Biochemist: The target is a DUF2384 domain-containing protein from an unclassified Rhodanobacter, possibly just one domain of it: MGSSIESRRDEAIPSLPADERQAVFRAALRIERDPREATGWYLHTRIAELDDLTAAQLVACGRAAEVMRFLEAVCSGARD

The starting binder is a nanobody: QVQLVETGGGLVQAGGSLRLSCAASGRTGRILVYAWFRQAPGTEREFVALIKWYGSTKYADSVKGRFVISRDNDKNMAYLQMNSLKSEDTAIYYCGAIVGQSPPGKGDPSDYDYWGQGTQVTVSS

Predicted structure:
């Protein structure tokens, strides 16, 4: 029964929530130059396209890649 | 490559209301900021209000509590609801748009990538 191994490796996985949070924040700063406003967006603004969740909630749920793709669309001047 | 057209200006008595509209057309991407500026004869263009792509707003102190900015991304529209108008609100109102990167605070007029031609608002005493 190998189930006892799994609980200890989460801490060593690349792209931990802190790393993903930093990547999302850097991406947000490319469209919002004020770090205080970018932080406010990250913590409090619900993203309708992503289940009405905030970026912080999505990162905590392991969905940071979806937030990054959303921000890439905004950065590229994607159409509404 | 983006055109902005303001409508809704006119003559109104002090205490009255007007609603300005700013229609964006052309190769519109996601507009990061819509803003309203105004200019009275003999003065510099003055910031009035802005709204960011995620809904955050800022207002000049002179209009707080009286003016409300909003946007409709599906229609590429921004609006300025102007209530409790005063004679000192008389000006040409310009819609500005930023598509590149939102500046800190309200930014400067030079931060705006596109401008409309303006719409006159005249408040009679």
């Amino acid at each position: 029964m190998g189930s006892s191994i799994e609980s200890r490796r989460d801490e060593a996985i690349p792209s931990l929530p802190a790393d993903e949070r930093q990547a999302v924040f850097r991406a947000a700063l490319r469209i919002e130059r004020d770090p205080r406003e970018a932080t406010g967006w990250y913590l409090h603004t619900r993203i309708a396209e992503l289940d009405d969740l905030t970026a912080a909630q999505l990162v905590a749920c392991g969905r940071a890649a979806e937030v990054m793709r959303f921000l890439e669309a905004v950065c590229s001047g994607a159409r509404d | 490559q983006v055109q902005l057209v303001e409508t809704g200006g006119g003559l109104v008595q002090a205490g009255g209301s007007l609603r300005l509209s700013c229609a964006a057309s052309g190769r519109t991407g996601r507009i990061l900021v819509y803003a309203w500026f105004r200019q009275a004869p003999g003065t510099e263009r003055e910031f009035v209000a802005l709204i960011k792509w995620y809904g955050s707003t800022k207002y000049a102190d002179s209009v707080k509590g009286r003016f409300v900015i909003s946007r409709d991304n599906d229609k590429n529209m921004a609006y300025l609801q102007m209530n409790s108008l005063k004679s000192e609100d008389t000006a040409i109102y310009y819609c500005g748009a930023i598509v590149g990167q939102s500046p800190p605070g309200k930014g400067d007029p030079s931060d705006y990538d596109y401008w409309g031609q303006g719409t006159q608002v005249t408040v009679s005493s």

How does it sit?

Structural biologist: The structures and binding outcomes here are all computer predictions, not measurements. Numbering runs sequentially along each chain, with no antibody scheme.

In CDR1, the binder's R30 forms a salt bridge with target E49. In CDR2, W53 nestles against target I31, W41, F70 and V74, while Y54 leans on W41 and hydrogen-bonds to E32. The binder's K52 pairs with target E32 and E37, and its K58 with E37. In CDR3, Q101, S102 and P104 lie along the target's L29 to R33 stretch, with S102 bonding backbone to backbone with I31 and R33.

Biochemist: The binder's L32, in CDR1, grazes target I31 and V74. Would L32→I hurt its grip?

Structural biologist: Yes, predicted binding weakens, so we keep the start as the working design. The model can't place this variant reliably. Isoleucine branches closer to the backbone and might strain the loop, but that is a guess.

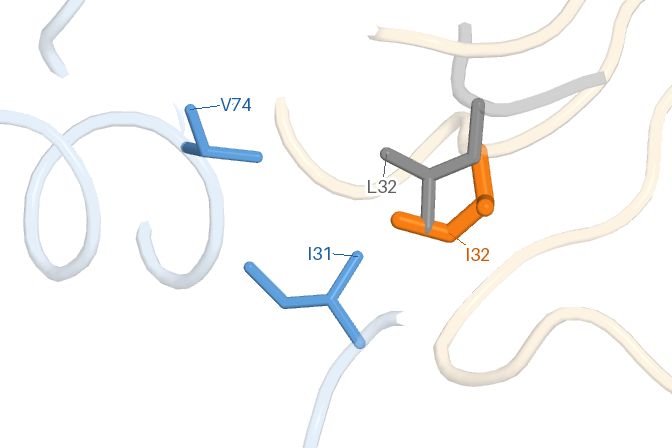
L32→I beside target I31 and V74, with the old side chain gray, the new one orange and target residues blue. Only one of the repeated predictions is pictured each time, with dashes for its possible hydrogen bonds; a bond that most other predictions lack is treated as absent in the text.

Biochemist: Binder R30 makes that salt bridge with target E49. R30→Y: good idea or bad?

Structural biologist: Bad idea; modelled binding drops. Tyrosine rests on target V74, but the bridge is gone, and binder Q101 loses its contacts with target I31 and the L29 backbone. A neutral ring apparently can't make up for the charge pair.

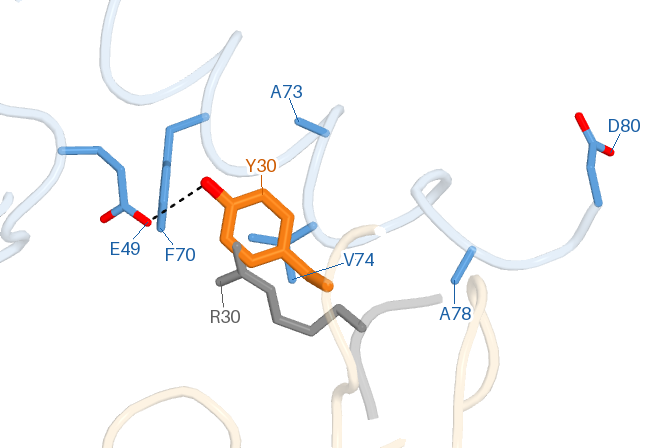
R30→Y among target E49, F70, A73, V74, A78 and D80.

Biochemist: R27, also in CDR1, has no consistent contact with the target. Does R27→V improve binding, or is it a liability?

Structural biologist: It improves predicted binding and becomes the working design. Valine makes no lasting contact either, but binder R30 now lies against target F70 and V74. The benefit looks indirect: a small, uncharged residue may let CDR1 settle closer.

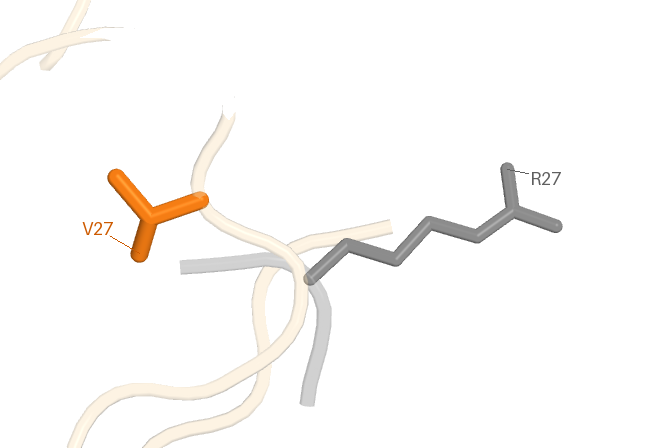
R27→V, with no target residue close enough to be drawn.

Biochemist: Q101, in CDR3, hydrogen-bonds to the backbone of target L29 and R30 and touches R30, I31 and R33. Would Q101→A bind weaker or stronger?

Structural biologist: Weaker, by prediction, so glutamine stays. Alanine only brushes target R30 and R33. Binder Y54 gains a hydrogen bond to target E32 but leaves T45, and binder P104 leaves D34. In this setting, the glutamine's lost hydrogen bonds probably matter.

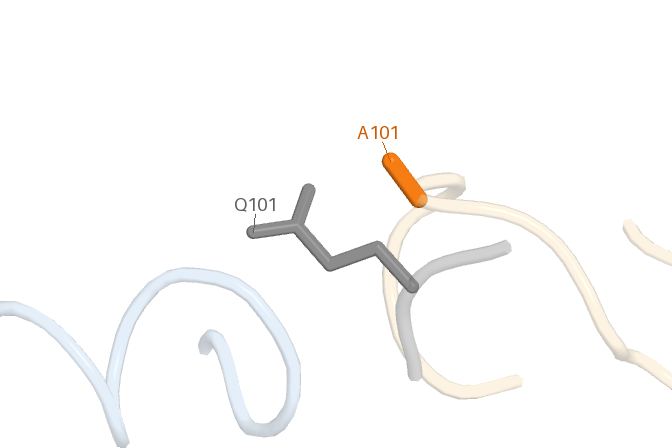
Q101→A, with the old binder laid onto the new pose and no target residue close enough to be drawn.

Biochemist: P104, further along CDR3, rests on target R33 and D34. Does P104→G bring stronger binding?

Structural biologist: No, computed binding weakens sharply, and proline stays. Glycine finds no steady partner. Binder Y54 gains a bond to target E32, but Q101 loses its hold on target L29, I31 and R33. Proline's rigidity may support this version of the loop.

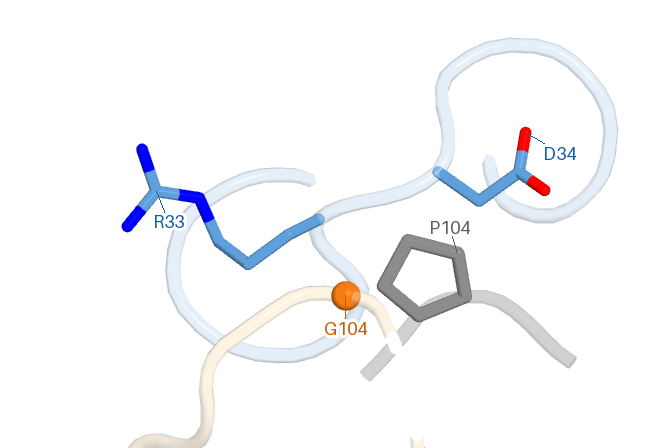
P104→G beside target R33 and D34.

Biochemist: Take L32→I/G100→D/Q101→A/Y114→W together. Binder L32 sits against target I31, G100 skims A78, Q101 has its backbone bonds and packing, and Y114 has no regular partner. Would this hurt the grip?

Structural biologist: No, it is predicted to improve it, and all four enter the working design. I32 keeps target I31, A101 lies against I31 and R33, D100 brushes R30 and S76, and W114 grazes A78. Binder P104 loosens from target R33. These contacts don't explain the gain, and no single replacement can take credit. L32→I and Q101→A each scored a loss alone, so their surroundings seem to matter.

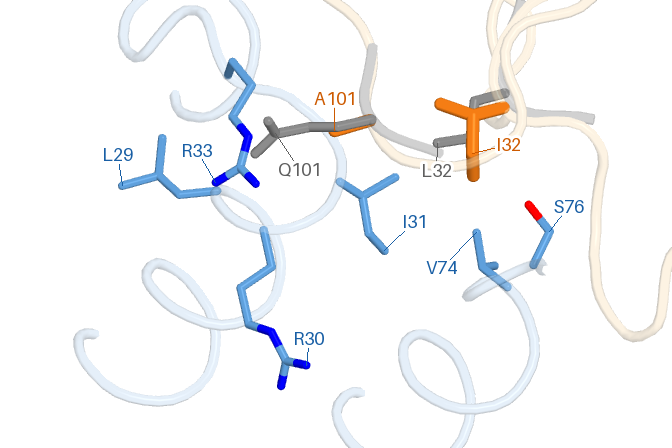
Q101→A and L32→I with target L29, R30, I31, R33, V74 and S76.

Biochemist: The new D100 only lightly touches target R30 and S76. D100→S: good idea or bad?

Structural biologist: Neither, really. Predicted binding holds steady, and we keep aspartate. Serine still brushes target R30, which suggests the negative charge adds little.

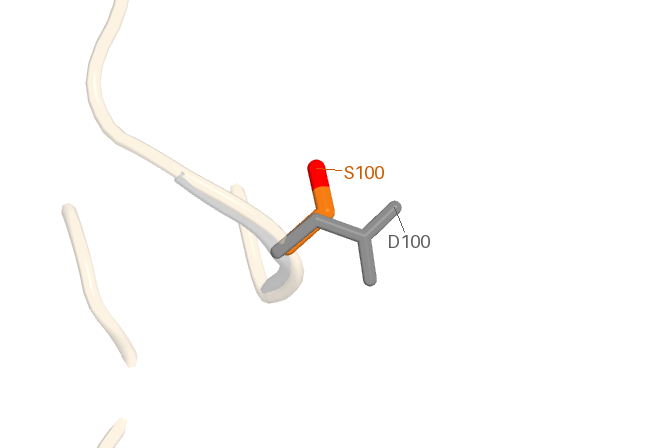
D100→S, with no target residue close enough to be drawn.

Biochemist: Now V27→N/G29→Y/I32→L/W114→G. Binder V27 skims target S76, G77 and R79, and G29 runs lightly along A73 to G77. I32 contacts target I31, and W114 grazes A78. Improvement or liability?

Structural biologist: A serious liability in the prediction, so none is kept. N27 and G114 make no stable contact, Y29 only grazes target G77, and L32 retains I31. Binder R30 loses both its bridge to target E49 and its contact with F70. Tyrosine may crowd CDR1, though any of the four could contribute.

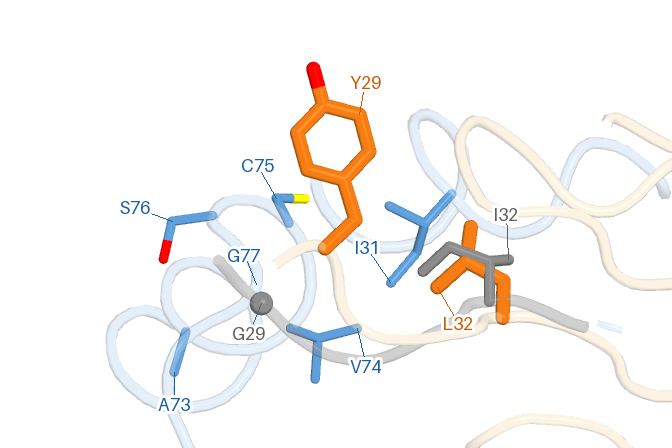
I32→L and G29→Y with target I31 and A73 to G77.

Biochemist: Then take binder G29 alone, lying along target A73 to G77. Would G29→A bind weaker or stronger?

Structural biologist: Weaker, the model suggests, so glycine stays. Alanine still brushes target A73, V74 and G77, but no longer C75 or S76. Either there is little room for even a methyl group, or the loop needs a backbone shape that favors glycine.

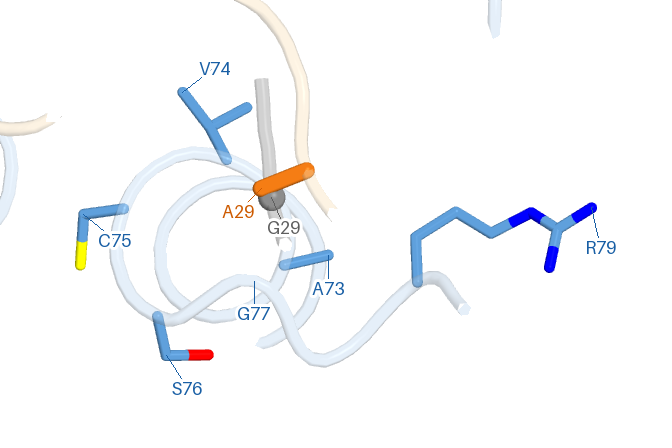
G29→A beside target A73 to G77 and R79.

Biochemist: Consider K58→R/V99→T/D100→L/S102→L. Binder K58 pairs with target E37, V99's backbone bonds to S76, and D100 brushes R30 and S76. S102 has its backbone bonds to target I31 and R33, and also touches and hydrogen-bonds to E32. Does stronger binding result?

Structural biologist: No, predicted binding falls steeply, and the set is dropped. R58 has no steady partner, T99 and L100 merely graze target A78, and L102 just brushes R33. Binder A101 also loses its packing against R33. Losing serine's hydrogen bonds is a plausible cause, but this design doesn't isolate it.

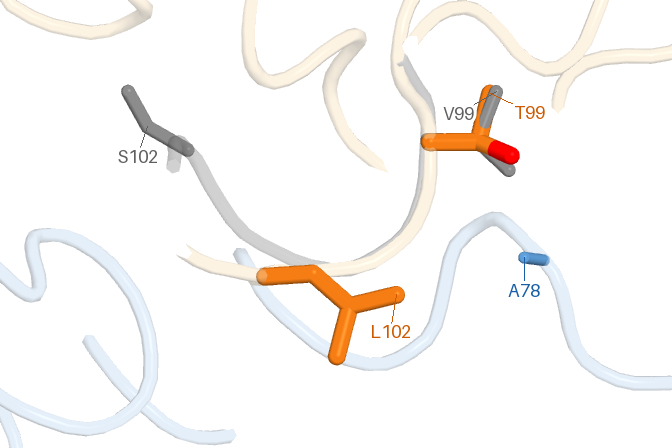
S102→L and V99→T near target A78, with the old binder laid onto the new pose.

Biochemist: In the present working design, P104 only skims target R33 and D34. Would P104→G hurt the grip here?

Structural biologist: No, here it improves predicted binding, and it joins the working design. Glycine brushes target E32, D34 and E37, and the backbone of neighboring G105 gains a hydrogen bond to E37. The same replacement was very costly when proline sat firmly on the target and Q101 had contacts to lose. With those already changed, flexibility may let the loop reach a new partner.

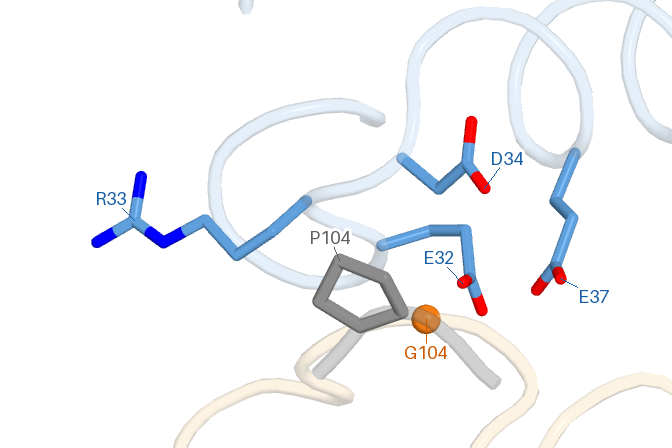
P104→G with target E32, R33, D34 and E37.

Biochemist: G26, in CDR1, bonds backbone to backbone with target R79. G26→K: good idea or bad?

Structural biologist: Bad idea; expected affinity drops, so glycine stays. Lysine holds no contact. Binder Q1 also loses its backbone bond to target R79, V2 its contact with A78, and T28 a bond to the G77 backbone. Lysine may distort the turn or be repelled by R79, loosening the hold on the target's tail.

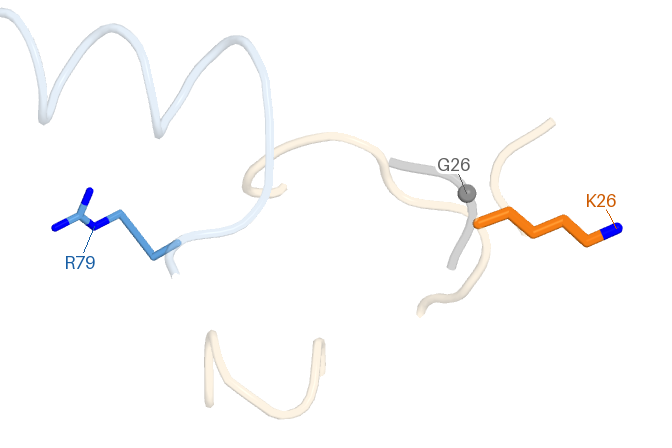
G26→K beside target R79.

Biochemist: Next is I31→L/V99→I/A101→Q/P103→R. Binder I31 and V99 both skim target S76, A101 lies against target I31 and R33, and P103 grazes R33. Does this improve binding, or is it a liability?

Structural biologist: It's a major predicted liability and isn't carried forward. No dependable arrangement of the complex emerges, so there are no new contacts to read. An arginine near target R33 could be repelled, but the four effects can't be separated.

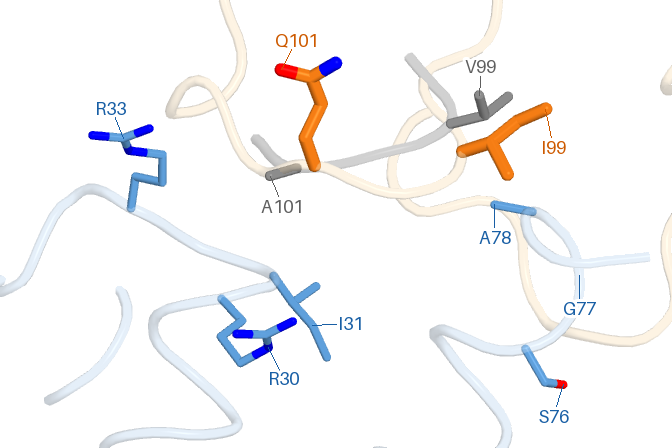
A101→Q and V99→I with target R30, I31, R33, S76, G77 and A78.

Biochemist: And I32→L/A101→E/K106→R/W114→Y? Binder I32 contacts target I31, A101 contacts I31 and R33, K106 has no regular partner, and W114 skims A78. Weaker or stronger?

Structural biologist: Much weaker, as modelled, so the working design stands. The binder shifts position. L32 keeps target I31, E101 only brushes R30, I31 and R33, and R106 and Y114 make no lasting contact. Binder Y54 gains a bond to target E32, but Q1, V2 and G26 let go of A78 and R79. Releasing the tail may explain the loss, though the responsible replacement is unclear.

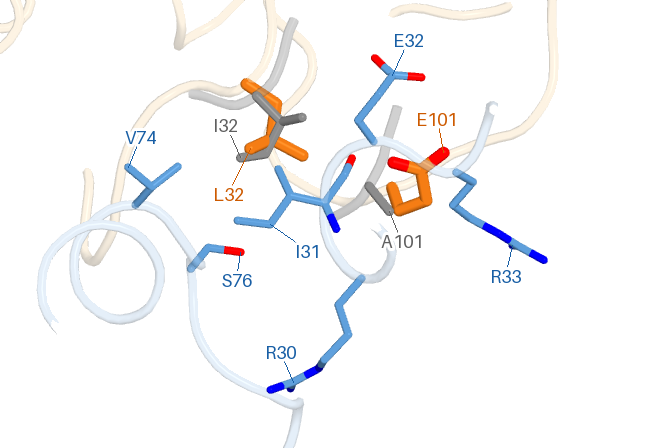
A101→E and I32→L with target R30 to R33, V74 and S76.

Biochemist: K58, in CDR2, no longer has a steady target contact. Does K58→Y bring stronger binding?

Structural biologist: No; predicted binding roughly matches the working design, which keeps lysine. Tyrosine does hydrogen-bond to target E37, but binder K52 and G105 already engage that residue, so another partner may add little.

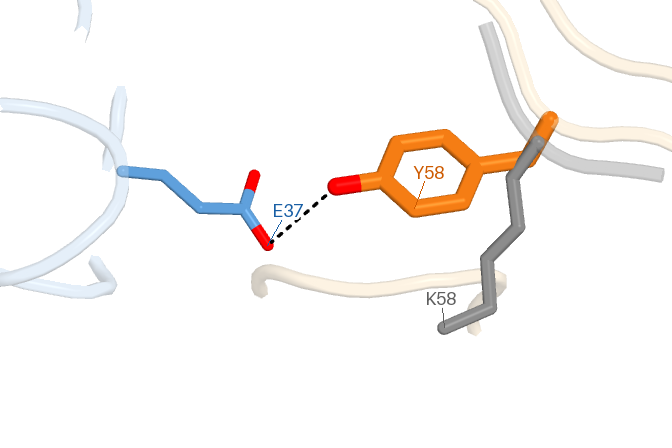
K58→Y beside target E37.

Biochemist: Binder V27 now hydrogen-bonds through its backbone to target R79. Would V27→R, restoring the original residue, hurt the grip?

Structural biologist: Yes, it is predicted to weaken it greatly, and valine stays. The model no longer settles on a binding position. A long, positive side chain probably suits the neighborhood of target R79 poorly, consistent with the earlier gain from removing it.

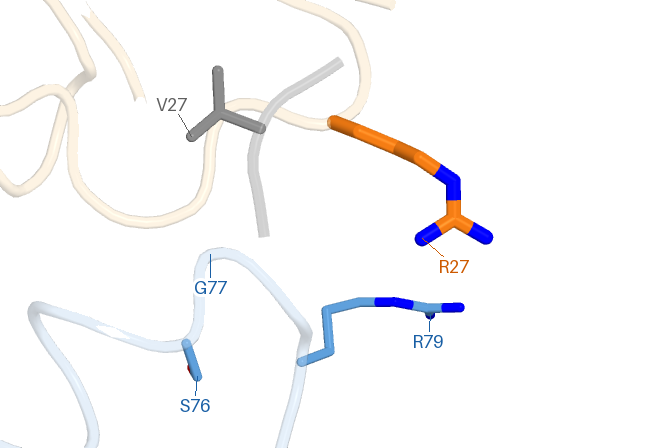
V27→R near target S76, G77 and R79.

Biochemist: Binder G29 still lies along target A73 to G77. G29→E: good idea or bad?

Structural biologist: Bad idea; computed binding drops a long way, and glycine is retained. The placement becomes too uncertain to assign contacts. With alanine also worse, and tyrosine part of a much weaker set, this spot seems to disfavor having a side chain.

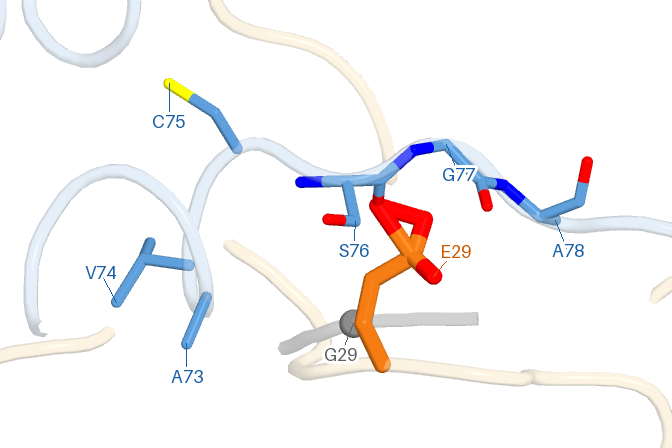
G29→E beside target A73 to A78.

Biochemist: Y54, in CDR2, leans on target W41 and T45. Does Y54→R improve binding, or is it a liability?

Structural biologist: It's a large liability in the prediction, so tyrosine stays. No trustworthy complex comes out. A flexible, charged arginine probably can't replace a flat ring against the target's tryptophan, even with acidic residues nearby.

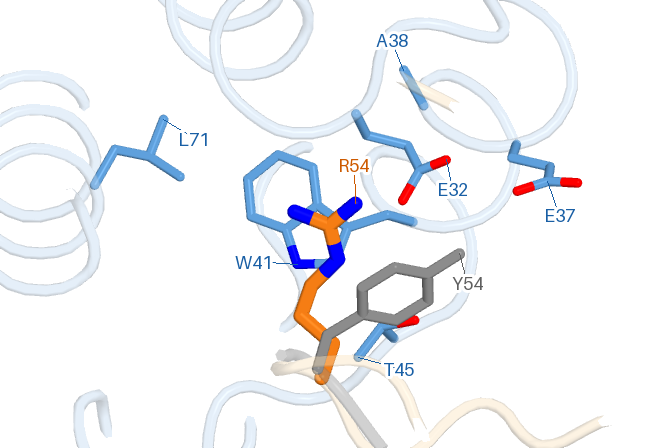
Y54→R, laid onto the earlier design's pose, with target E32, E37, A38, W41, T45 and L71.

Biochemist: So which design is best overall?

Structural biologist: The one carrying R27→V/L32→I/G100→D/Q101→A/P104→G/Y114→W. It is predicted to bind far better than the start, with a confidently modelled interface.

Its sequence is: QVQLVETGGGLVQAGGSLRLSCAASGVTGRIIVYAWFRQAPGTEREFVALIKWYGSTKYADSVKGRFVISRDNDKNMAYLQMNSLKSEDTAIYYCGAIVDASPGGKGDPSDYDWWGQGTQVTVSS

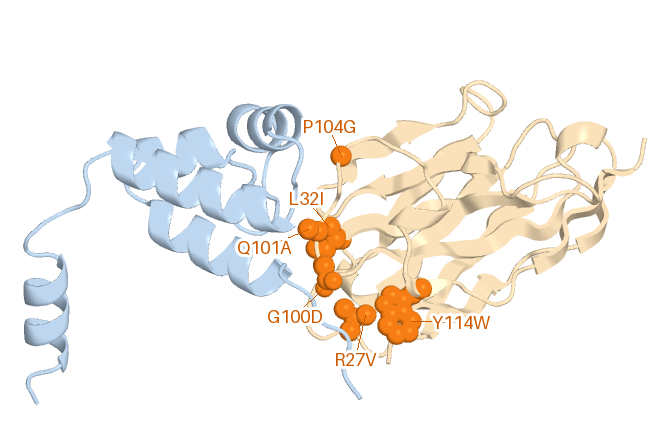
The whole final complex, with the target pale blue, the binder pale orange and side chains that differ from the start as orange spheres.

Biochemist: What does this target want from a binder?

Structural biologist: The predictions favor covering its hydrophobic patch. Binder W53 lies against target I31, W41, L71 and V74, though it was never varied. An aromatic Y54 covers W41 and T45, and I32 adds contact with I31. Arginine at binder position 30 suits its site, lying along target F70 and V74 while pairing with E49.

They also favor backbone hydrogen bonds on either side. Binder Q1, G26, V27 and T28 hold the target's tail at G77 and R79, which goes with glycine at 26 and 29 and a small, uncharged residue at 27. In CDR3, S102 pairs with the backbone of target I31 and R33 and joins K52 in engaging E32, while K52 and G105 reach E37. Alanine at 101 and glycine at 104 are favored only alongside the other changes.

What they disfavor is a positive side chain at binder positions 26, 27 or 54, added bulk at 29, and giving up the charge at 30. Tyrosine at 58 and serine at 100 make little predicted difference, so a new hydrogen bond or a nearby charge isn't automatically a gain.